Student: The target is the RelE/StbE family mRNA interferase toxin of a type II toxin-antitoxin system, from Nephila pilipes.

Target sequence: MVLALHFATKRVRQSLHDFPVRIQRKFEDSLSLLRIDPFAGKRLTGKLAGYWSMRVTHSCRILYTFDSETLCVHRMAYHKRAYQ

Starting antibody Fv, numbered sequentially along each chain: VH: QVQLLESGGKLVKPGGSLRLSCAASGFTFILSPMIWIRQAPGKGLEWISYITPLGDFIIYADSLMGRFTISRDNAKNSLYLQMNSLRTEDTAVYYCARQHSGVDEDDDGDDYIEHWGQGTLVTVSS VL: DIVMTQSPLSLPVTPGEPASISCRSSQSLVDSDGDTVLEWYLQKPGQSPQLLIYLVSKRASGVPDRFSGSGSGTDFTLKISRVEAEDAGVYYCMQDLDEPRTFGGGTKVEIK

Backbone model:
Amino acid sequence: MVLALHFATKRVRQSLHDFPVRIQRKFEDSLSLLRIDPFAGKRLTGKLAGYWSMRVTHSCRILYTFDSETLCVHRMAYHKRAYQ
Amino acid sequence: QVQLLESGGKLVKPGGSLRLSCAASGFTFILSPMIWIRQAPGKGLEWISYITPLGDFIIYADSLMGRFTISRDNAKNSLYLQMNSLRTEDTAVYYCARQHSGVDEDDDGDDYIEHWGQGTLVTVSS
Amino acid sequence: DIVMTQSPLSLPVTPGEPASISCRSSQSLVDSDGDTVLEWYLQKPGQSPQLLIYLVSKRASGVPDRFSGSGSGTDFTLKISRVEAEDAGVYYCMQDLDEPRTFGGGTKVEIK
Repeated sequence: MVLALHFATKRVRQSLHDFPVRIQRKFEDSLSLLRIDPFAGKRLTGKLAGYWSMRVTHSCRILYTFDSETLCVHRMAYHKRAYQ
Repeated sequence: QVQLLESGGKLVKPGGSLRLSCAASGFTFILSPMIWIRQAPGKGLEWISYITPLGDFIIYADSLMGRFTISRDNAKNSLYLQMNSLRTEDTAVYYCARQHSGVDEDDDGDDYIEHWGQGTLVTVSS
Repeated sequence: DIVMTQSPLSLPVTPGEPASISCRSSQSLVDSDGDTVLEWYLQKPGQSPQLLIYLVSKRASGVPDRFSGSGSGTDFTLKISRVEAEDAGVYYCMQDLDEPRTFGGGTKVEIK
């Protein structure tokens, strides 16, 4: 089943447009993949336990959670900022 | 084995419309971004359009000036190109192509055009 | 659009000898991640194009190691160390830095 896509905040939804078009394309591809298979990313531990991360490029990440119906995007950012 | 089979190319008069189809098999279609690329007779390759796996993000070459629409039907493993207001300059072989997305699969992490169809010829002439 | 310029337009080669194809972009192909997004494709006579090289120098699966790519910024080279008859066709470079993606004009390699 394809998960519904939600963004944790309006700012998270808008942050995608802060990237160059090529990087936006890569985020969009990753979001499509995660909606199909949310286990494709990596489960996080420690302070971020319960969150998941997907590598979009070697420097860009998606921070997300999901349940049986919904994929929720919490951050789309360069690696250094994605977990902060 | 991966197959992409384009169809629908034919002779059309300028100003006409035409819909191309691409039937996909041998891979999980819904997981792949898809591309249309064309090649005018005796000429080089021209990228035309790109669509994400779920169809929610689409890019067109500016040269199309809004005349073409890419779409996909994941239930039918099919990619489409609706071409309107056709011009003689649109005469070309049209290729359907599968994009590899370098998303967290390998160290490389980059995109490329992994598989190409055989092409279908569109001729726009009076 | 980024303009991709290839030279030579035609390259006759004796089997067993090396071949070199040049590609120049109108602007740097280095993206915001530091990757250089330049690819090479081969279209053999009567066939659809196929990937040879991506990220300047990485060979696609099944591509023989006689093919190598190099370059940086705006200047790129595809080399074939020892040309074989099956290498005949038109070679295209392509940039994926910016949309629309654009191809070079092609270099036709002919086996003599």

Tutor: Every structure and effect here comes from computational prediction of the interface, not from measurement.

Student: Heavy Y50 lies against target R25, and heavy V103 against target M54. Explain what heavy Y50Q/V103E does to binding.

Tutor: It is predicted to impair binding severely, and no reliable pose emerges. Losing an aromatic ring or putting charge beside methionine could be responsible, but this design cannot separate them.

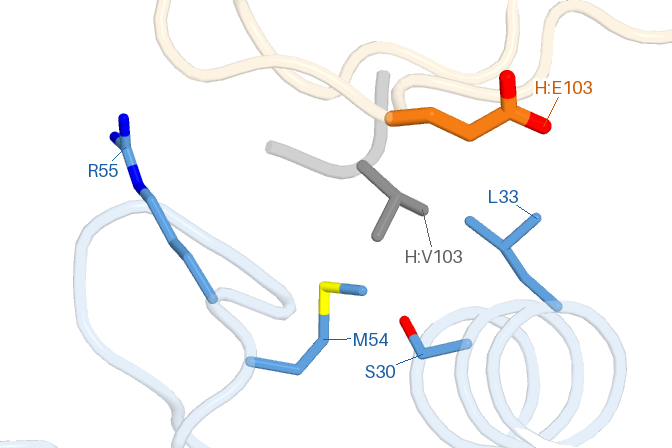
Heavy V103E, overlaid on the parent pose near target S30, L33, M54 and R55, with the old side chain gray, the new one orange and target residues blue. The close-ups each come from a single predicted structure, whose polar contacts are dashed; the text follows the consensus of the predictions, so the two can differ.

Student: Heavy F57, in CDR-H2, rests against target R25 and E28. Does F57N make this a better binder?

Tutor: No, a far worse one in the prediction, with no dependable placement. A small amide probably cannot cover those long side chains as the ring does.

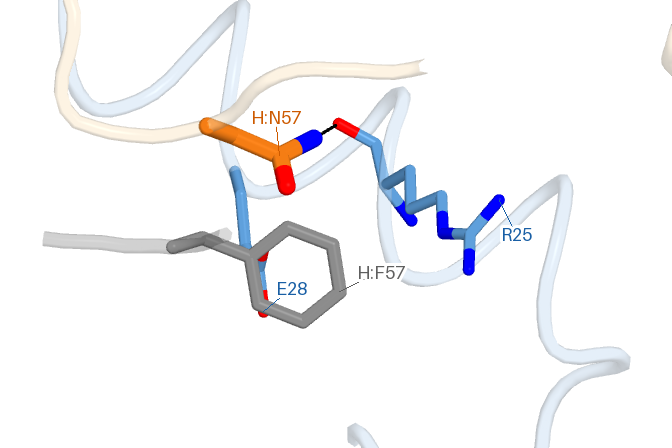
Heavy F57N with target R25 and E28.

Student: Light D96, in CDR-L3, forms salt bridges with target R22 and R25 and a backbone hydrogen bond with R22. Tell me whether D96W improves affinity.

Tutor: No, predicted affinity drops sharply, and the pose is uncertain. Tryptophan removes the charge and adds bulk where the arginines seem to want a compact carboxylate.

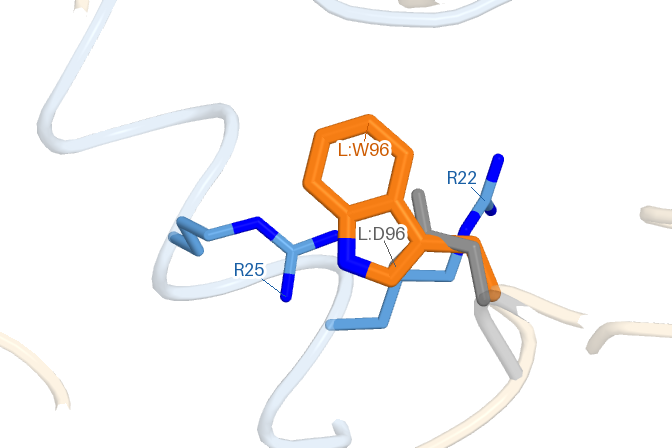
Light D96W with target R22 and R25.

Student: Light D31, in CDR-L1, also pairs with target R22. What does D31I do?

Tutor: It impairs predicted binding, though less drastically. There is no trustworthy pose to inspect, but isoleucine cannot form a salt bridge, which likely matters. The parent sequence stays.

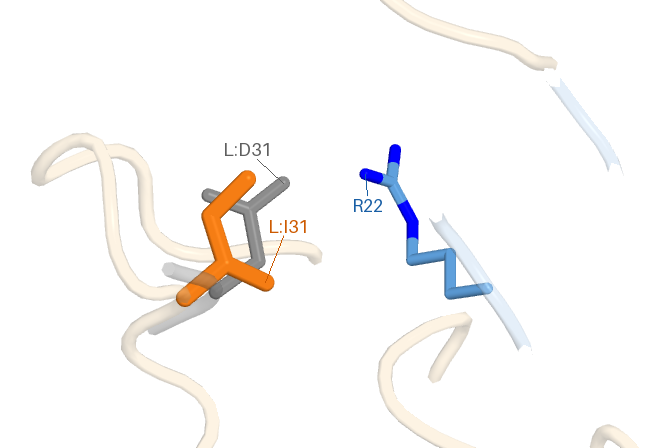
Light D31I with target R22.

Student: Light E99 touches target V21 and pairs with R25, while light R101 sits near that same arginine. Does light E99A/R101Y make a better binder?

Tutor: No, it is predicted to be about the same, so neither replacement is kept. Light A99 has no stable contact, while light Y101 lies against target R25 and hydrogen-bonds to it. Heavy D110 also loses its salt bridge with target R22. Relief of like-charge repulsion may offset the losses.

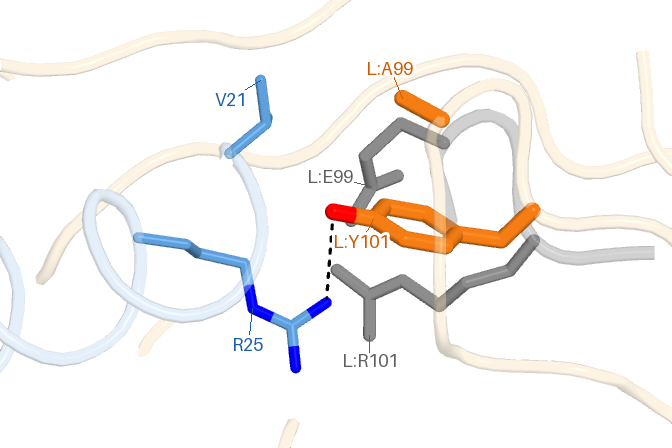
Light E99A/R101Y with target V21 and R25.

Student: Back at heavy F57, beside target R25 and E28, does F57L improve affinity?

Tutor: No, computed affinity falls steeply, without a credible pose. Leucine is still hydrophobic, so that property alone appears insufficient.

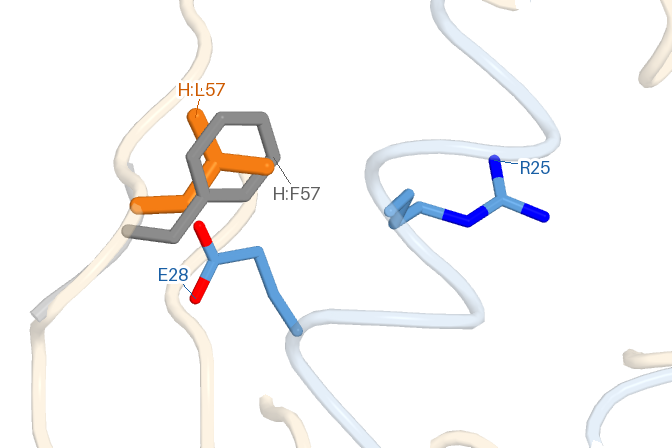
Heavy F57L with target R25 and E28.

Student: Explain what heavy F57I does at the same contact.

Tutor: It greatly impairs predicted binding and again leaves the pose unresolved. Asparagine, leucine and isoleucine all lack a broad, flat ring, which may be what the surface of target R25 and E28 needs.

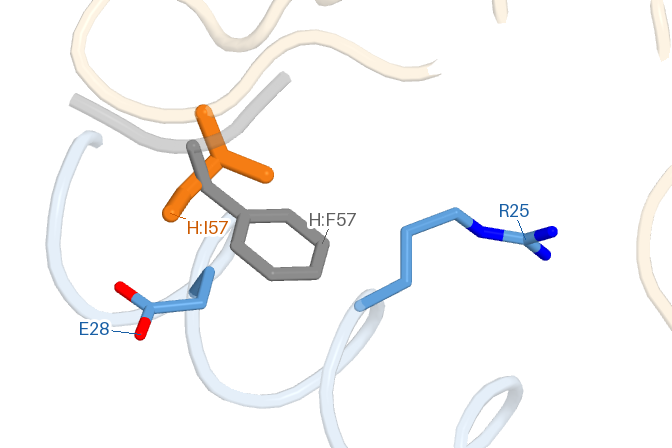
Heavy F57I with target R25 and E28.

Student: Light E99 still has its contact with target V21 and its salt bridge with R25. Does E99H make a better binder?

Tutor: Yes, it does in the prediction, and this becomes the parent sequence. Histidine keeps the V21 contact without the salt bridge, and light D33 gains a hydrogen bond to the backbone of target S59. Covering the valine may matter more here than charge.

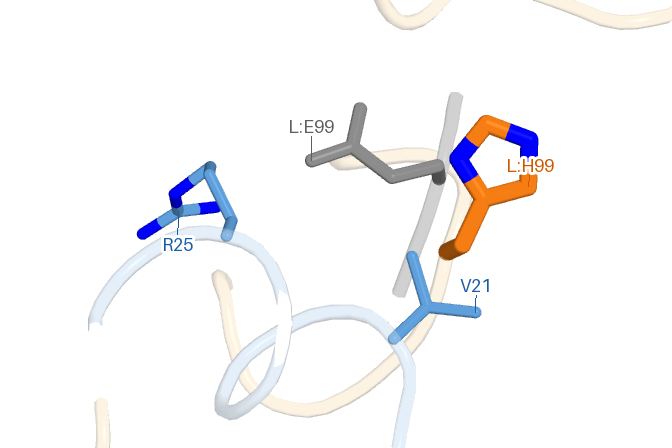
Light E99H with target V21 and R25.

Student: Heavy D111, in CDR-H3, bridges target R25 and K26 but lies near the acidic D29. Does D111E improve affinity?

Tutor: No, predicted affinity is steady, so the aspartate stays. Glutamate keeps the R25 salt bridge, touches K26 without pairing, and remains near D29. Heavy G109 gains a backbone hydrogen bond with target K26, while heavy S101 loses its bond to target D29. These changes seem to cancel.

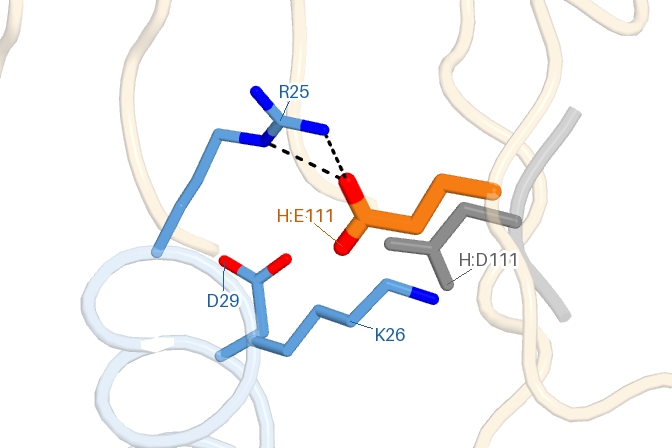
Heavy D111E with target R25, K26 and D29.

Student: Heavy T52, in CDR-H2, touches target E28. Explain what T52N does.

Tutor: It strongly enhances predicted binding and enters the parent sequence. Asparagine hydrogen-bonds to target S32. Heavy F57 now reaches target Q24 and heavy I59 reaches target V21, although heavy L31 eases away from target L33 and I36. The amide plausibly seats the loop better along the helix.

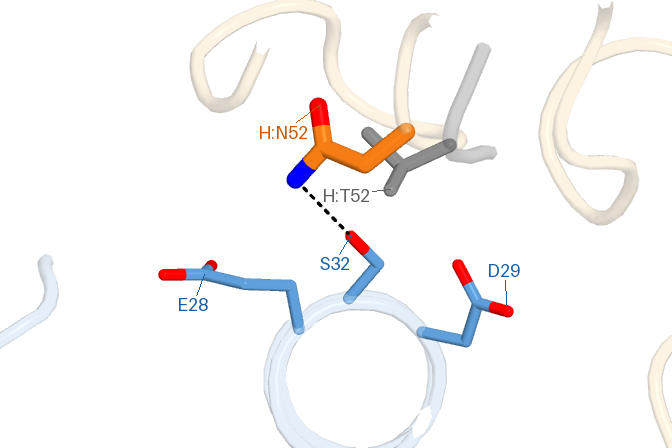
Heavy T52N with target E28, D29 and S32.

Student: Heavy L31 now only grazes target L33 and I36, and heavy I58 has no consistent contact. Does heavy L31R/I58K make a better binder?

Tutor: Yes, the prediction improves, and both are carried forward. Heavy R31 lies against target L33 and I36, perhaps helped by its long aliphatic stem, while heavy K58 stays off the target. Hydrogen bonds also appear from the heavy L54 backbone to target S32 and from heavy Q99 to target D29. Neither replacement can be credited alone.

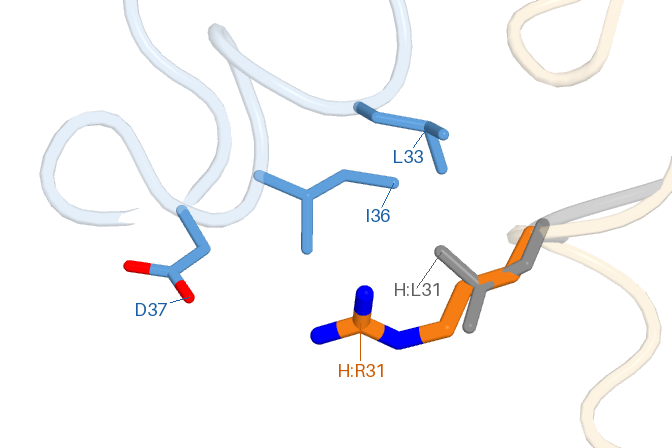
Heavy L31R with target L33, I36 and D37.

Student: Besides that backbone bond, heavy L54 nestles among target V2, S32, R35 and I36. Tell me whether L54G improves affinity.

Tutor: No, modelled affinity drops a long way. The backbone bond survives, but the side-chain packing disappears. Leucine probably fills a largely nonpolar hollow that glycine leaves empty.

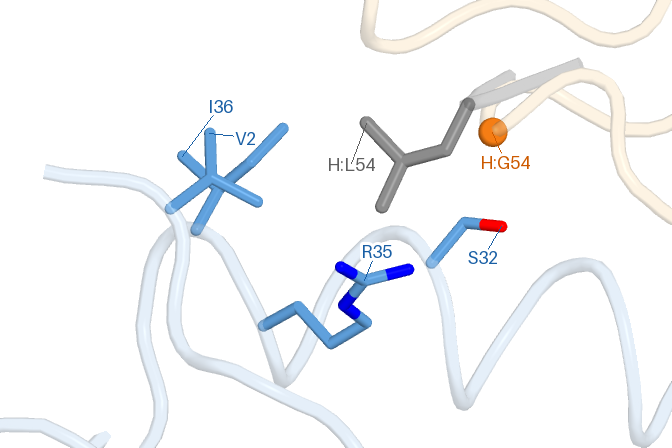
Heavy L54G with target V2, S32, R35 and I36.

Student: Heavy P33 touches target D29, and light R101 remains near target R25. What does heavy P33K/light R101W do?

Tutor: It is predicted to impair binding heavily, with no convincing pose. Lysine could in principle pair with aspartate, but both new side chains may crowd the interface. Tyrosine at light 101 was tolerated in another combination, which does not settle the effect of tryptophan.

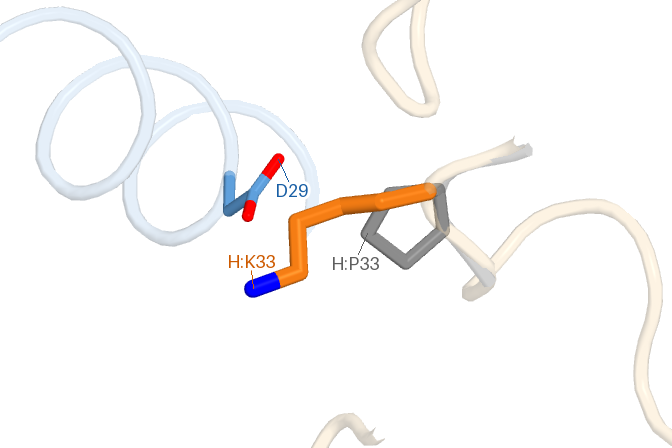
Heavy P33K, overlaid on the parent pose near target D29.

Student: Heavy S101 just brushes target D29 and L33, and light H99 touches target V21. Does heavy S101L/light H99M make a better binder?

Tutor: Yes, it is computed to be better, and both join the parent sequence. Heavy L101 settles against target D29 and L33, and light M99 spans target V21 and R22, though heavy V103 loses touch with target L33. Added nonpolar contact is a likely reason, but the share of each replacement is unknown.

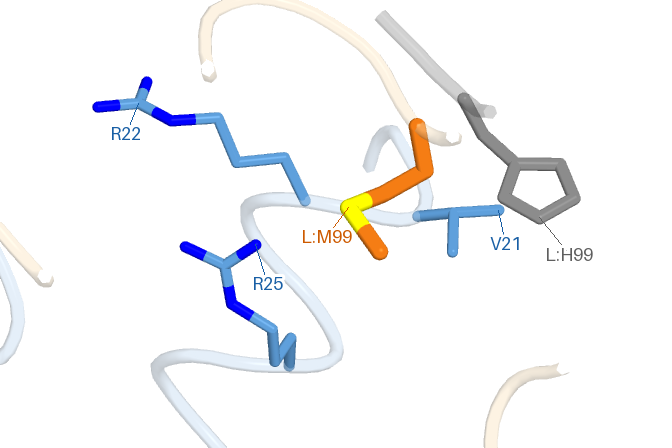
Light H99M with target V21, R22 and R25.

Student: Heavy L54 still contacts target V2, S32, R35 and I36. Heavy D56 pairs with target R35 while lying near E28. Does heavy L54A/D56P improve affinity?

Tutor: No, predicted affinity drops markedly. Alanine reaches only target S32, and proline makes no lasting contact. The lost packing echoes L54G, but the missing salt bridge or a stiffer loop could also contribute.

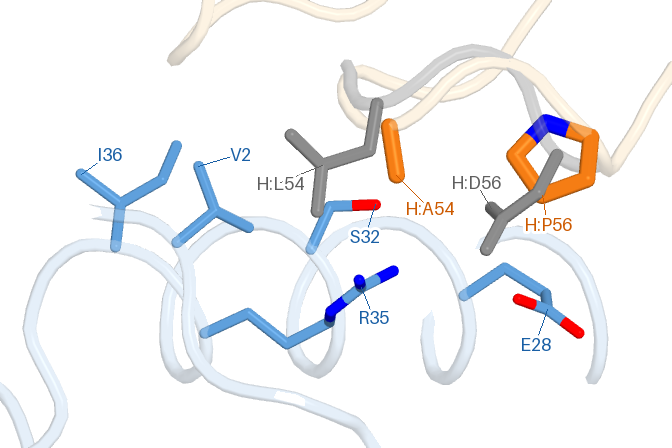
Heavy L54A/D56P with target V2, E28, S32, R35 and I36.

Student: Heavy P53 sits against target D29 and S32. Explain what P53T does.

Tutor: It impairs predicted binding substantially. Threonine hydrogen-bonds to target S32, and heavy R31 gains a salt bridge with target D37. However, the proline's packing goes, along with the heavy L54 backbone bond to S32 and the heavy F57 contact with target Q24. Proline may hold CDR-H2 in a shape worth more than the new polar contacts.

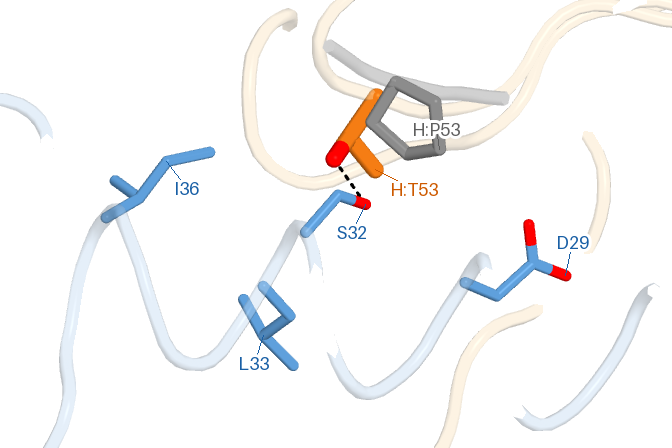
Heavy P53T with target D29, S32, L33 and I36.

Student: Heavy Y50 now contacts target R25 and D29 and hydrogen-bonds to D29. Light L97 hardly reaches target R22. Does heavy Y50I/light L97Y make a better binder?

Tutor: No, a worse one by prediction. Isoleucine keeps only the R25 contact, heavy Q99 also loses its bond to target D29, and light Y97 remains marginal. Losing those hydrogen bonds is a plausible cause, although neither design that replaces heavy Y50 isolates it.

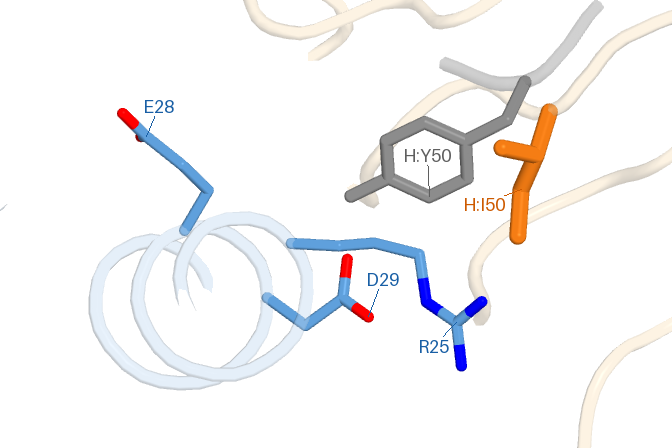
Heavy Y50I with target R25, E28 and D29.

Student: Heavy N52 hydrogen-bonds to target S32 and by now also touches E28. Does N52E improve affinity?

Tutor: No, expected affinity drops sharply. Glutamate keeps the hydrogen bond, but the E28 contact and the heavy L54 backbone bond to S32 are lost. A longer, negative side chain probably fits poorly beside target E28 and D29.

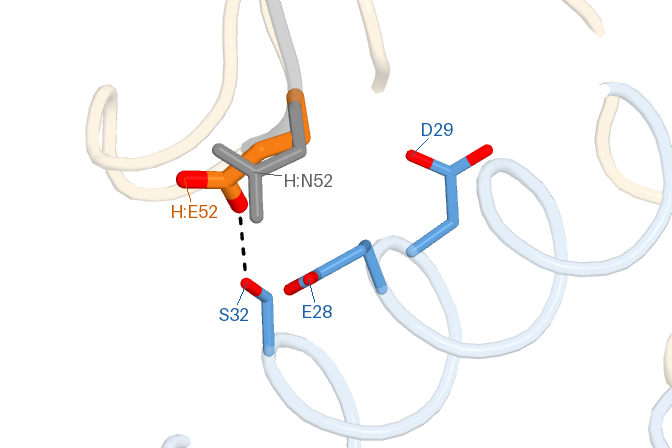
Heavy N52E with target E28, D29 and S32.

Student: Which design is best overall?

Tutor: The one carrying heavy L31R/T52N/I58K/S101L and light E99M, the last reached by way of histidine. It is predicted to bind far better than the start, with a confidently modelled interface.

Final sequence: VH: QVQLLESGGKLVKPGGSLRLSCAASGFTFIRSPMIWIRQAPGKGLEWISYINPLGDFKIYADSLMGRFTISRDNAKNSLYLQMNSLRTEDTAVYYCARQHLGVDEDDDGDDYIEHWGQGTLVTVSS VL: DIVMTQSPLSLPVTPGEPASISCRSSQSLVDSDGDTVLEWYLQKPGQSPQLLIYLVSKRASGVPDRFSGSGSGTDFTLKISRVEAEDAGVYYCMQDLDMPRTFGGGTKVEIK

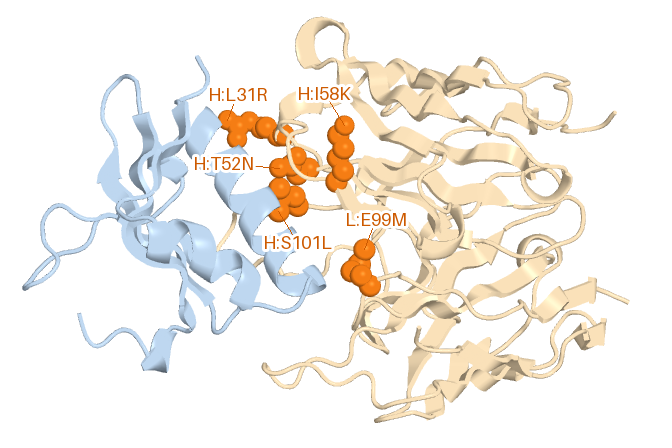
The final complex, with the target pale blue, the binder pale orange and side chains that differ from the start as orange spheres.

Student: What does this target want from a binder?

Tutor: The predictions favor close coverage of the target's helical face from V21 to I36. At its basic end, target R22, R25 and K26 suit carboxylates at light 31, light 96 and heavy 111, where either aspartate or glutamate serves. Light 99, beside target V21, does better with histidine than glutamate, and methionine features in the best design.

Along the rest of the face, the predictions favor a precisely shaped CDR-H2: a neutral amide at heavy 52 for target S32, proline at heavy 53, leucine at heavy 54 against target V2 and I36, and phenylalanine at heavy 57 across target R25 and E28. Heavy Y50 near target D29, heavy D56 opposite target R35, and heavy R31 and L101 against target L33 also belong to the best design, though their evidence comes from paired replacements.

Avoid exchanging the light 31 and 96 aspartates for hydrophobic residues, removing the ring at heavy 57, shrinking heavy 54 or putting negative charge at heavy 52. A new hydrogen bond or salt bridge does not ensure better predicted binding when the surrounding fit suffers.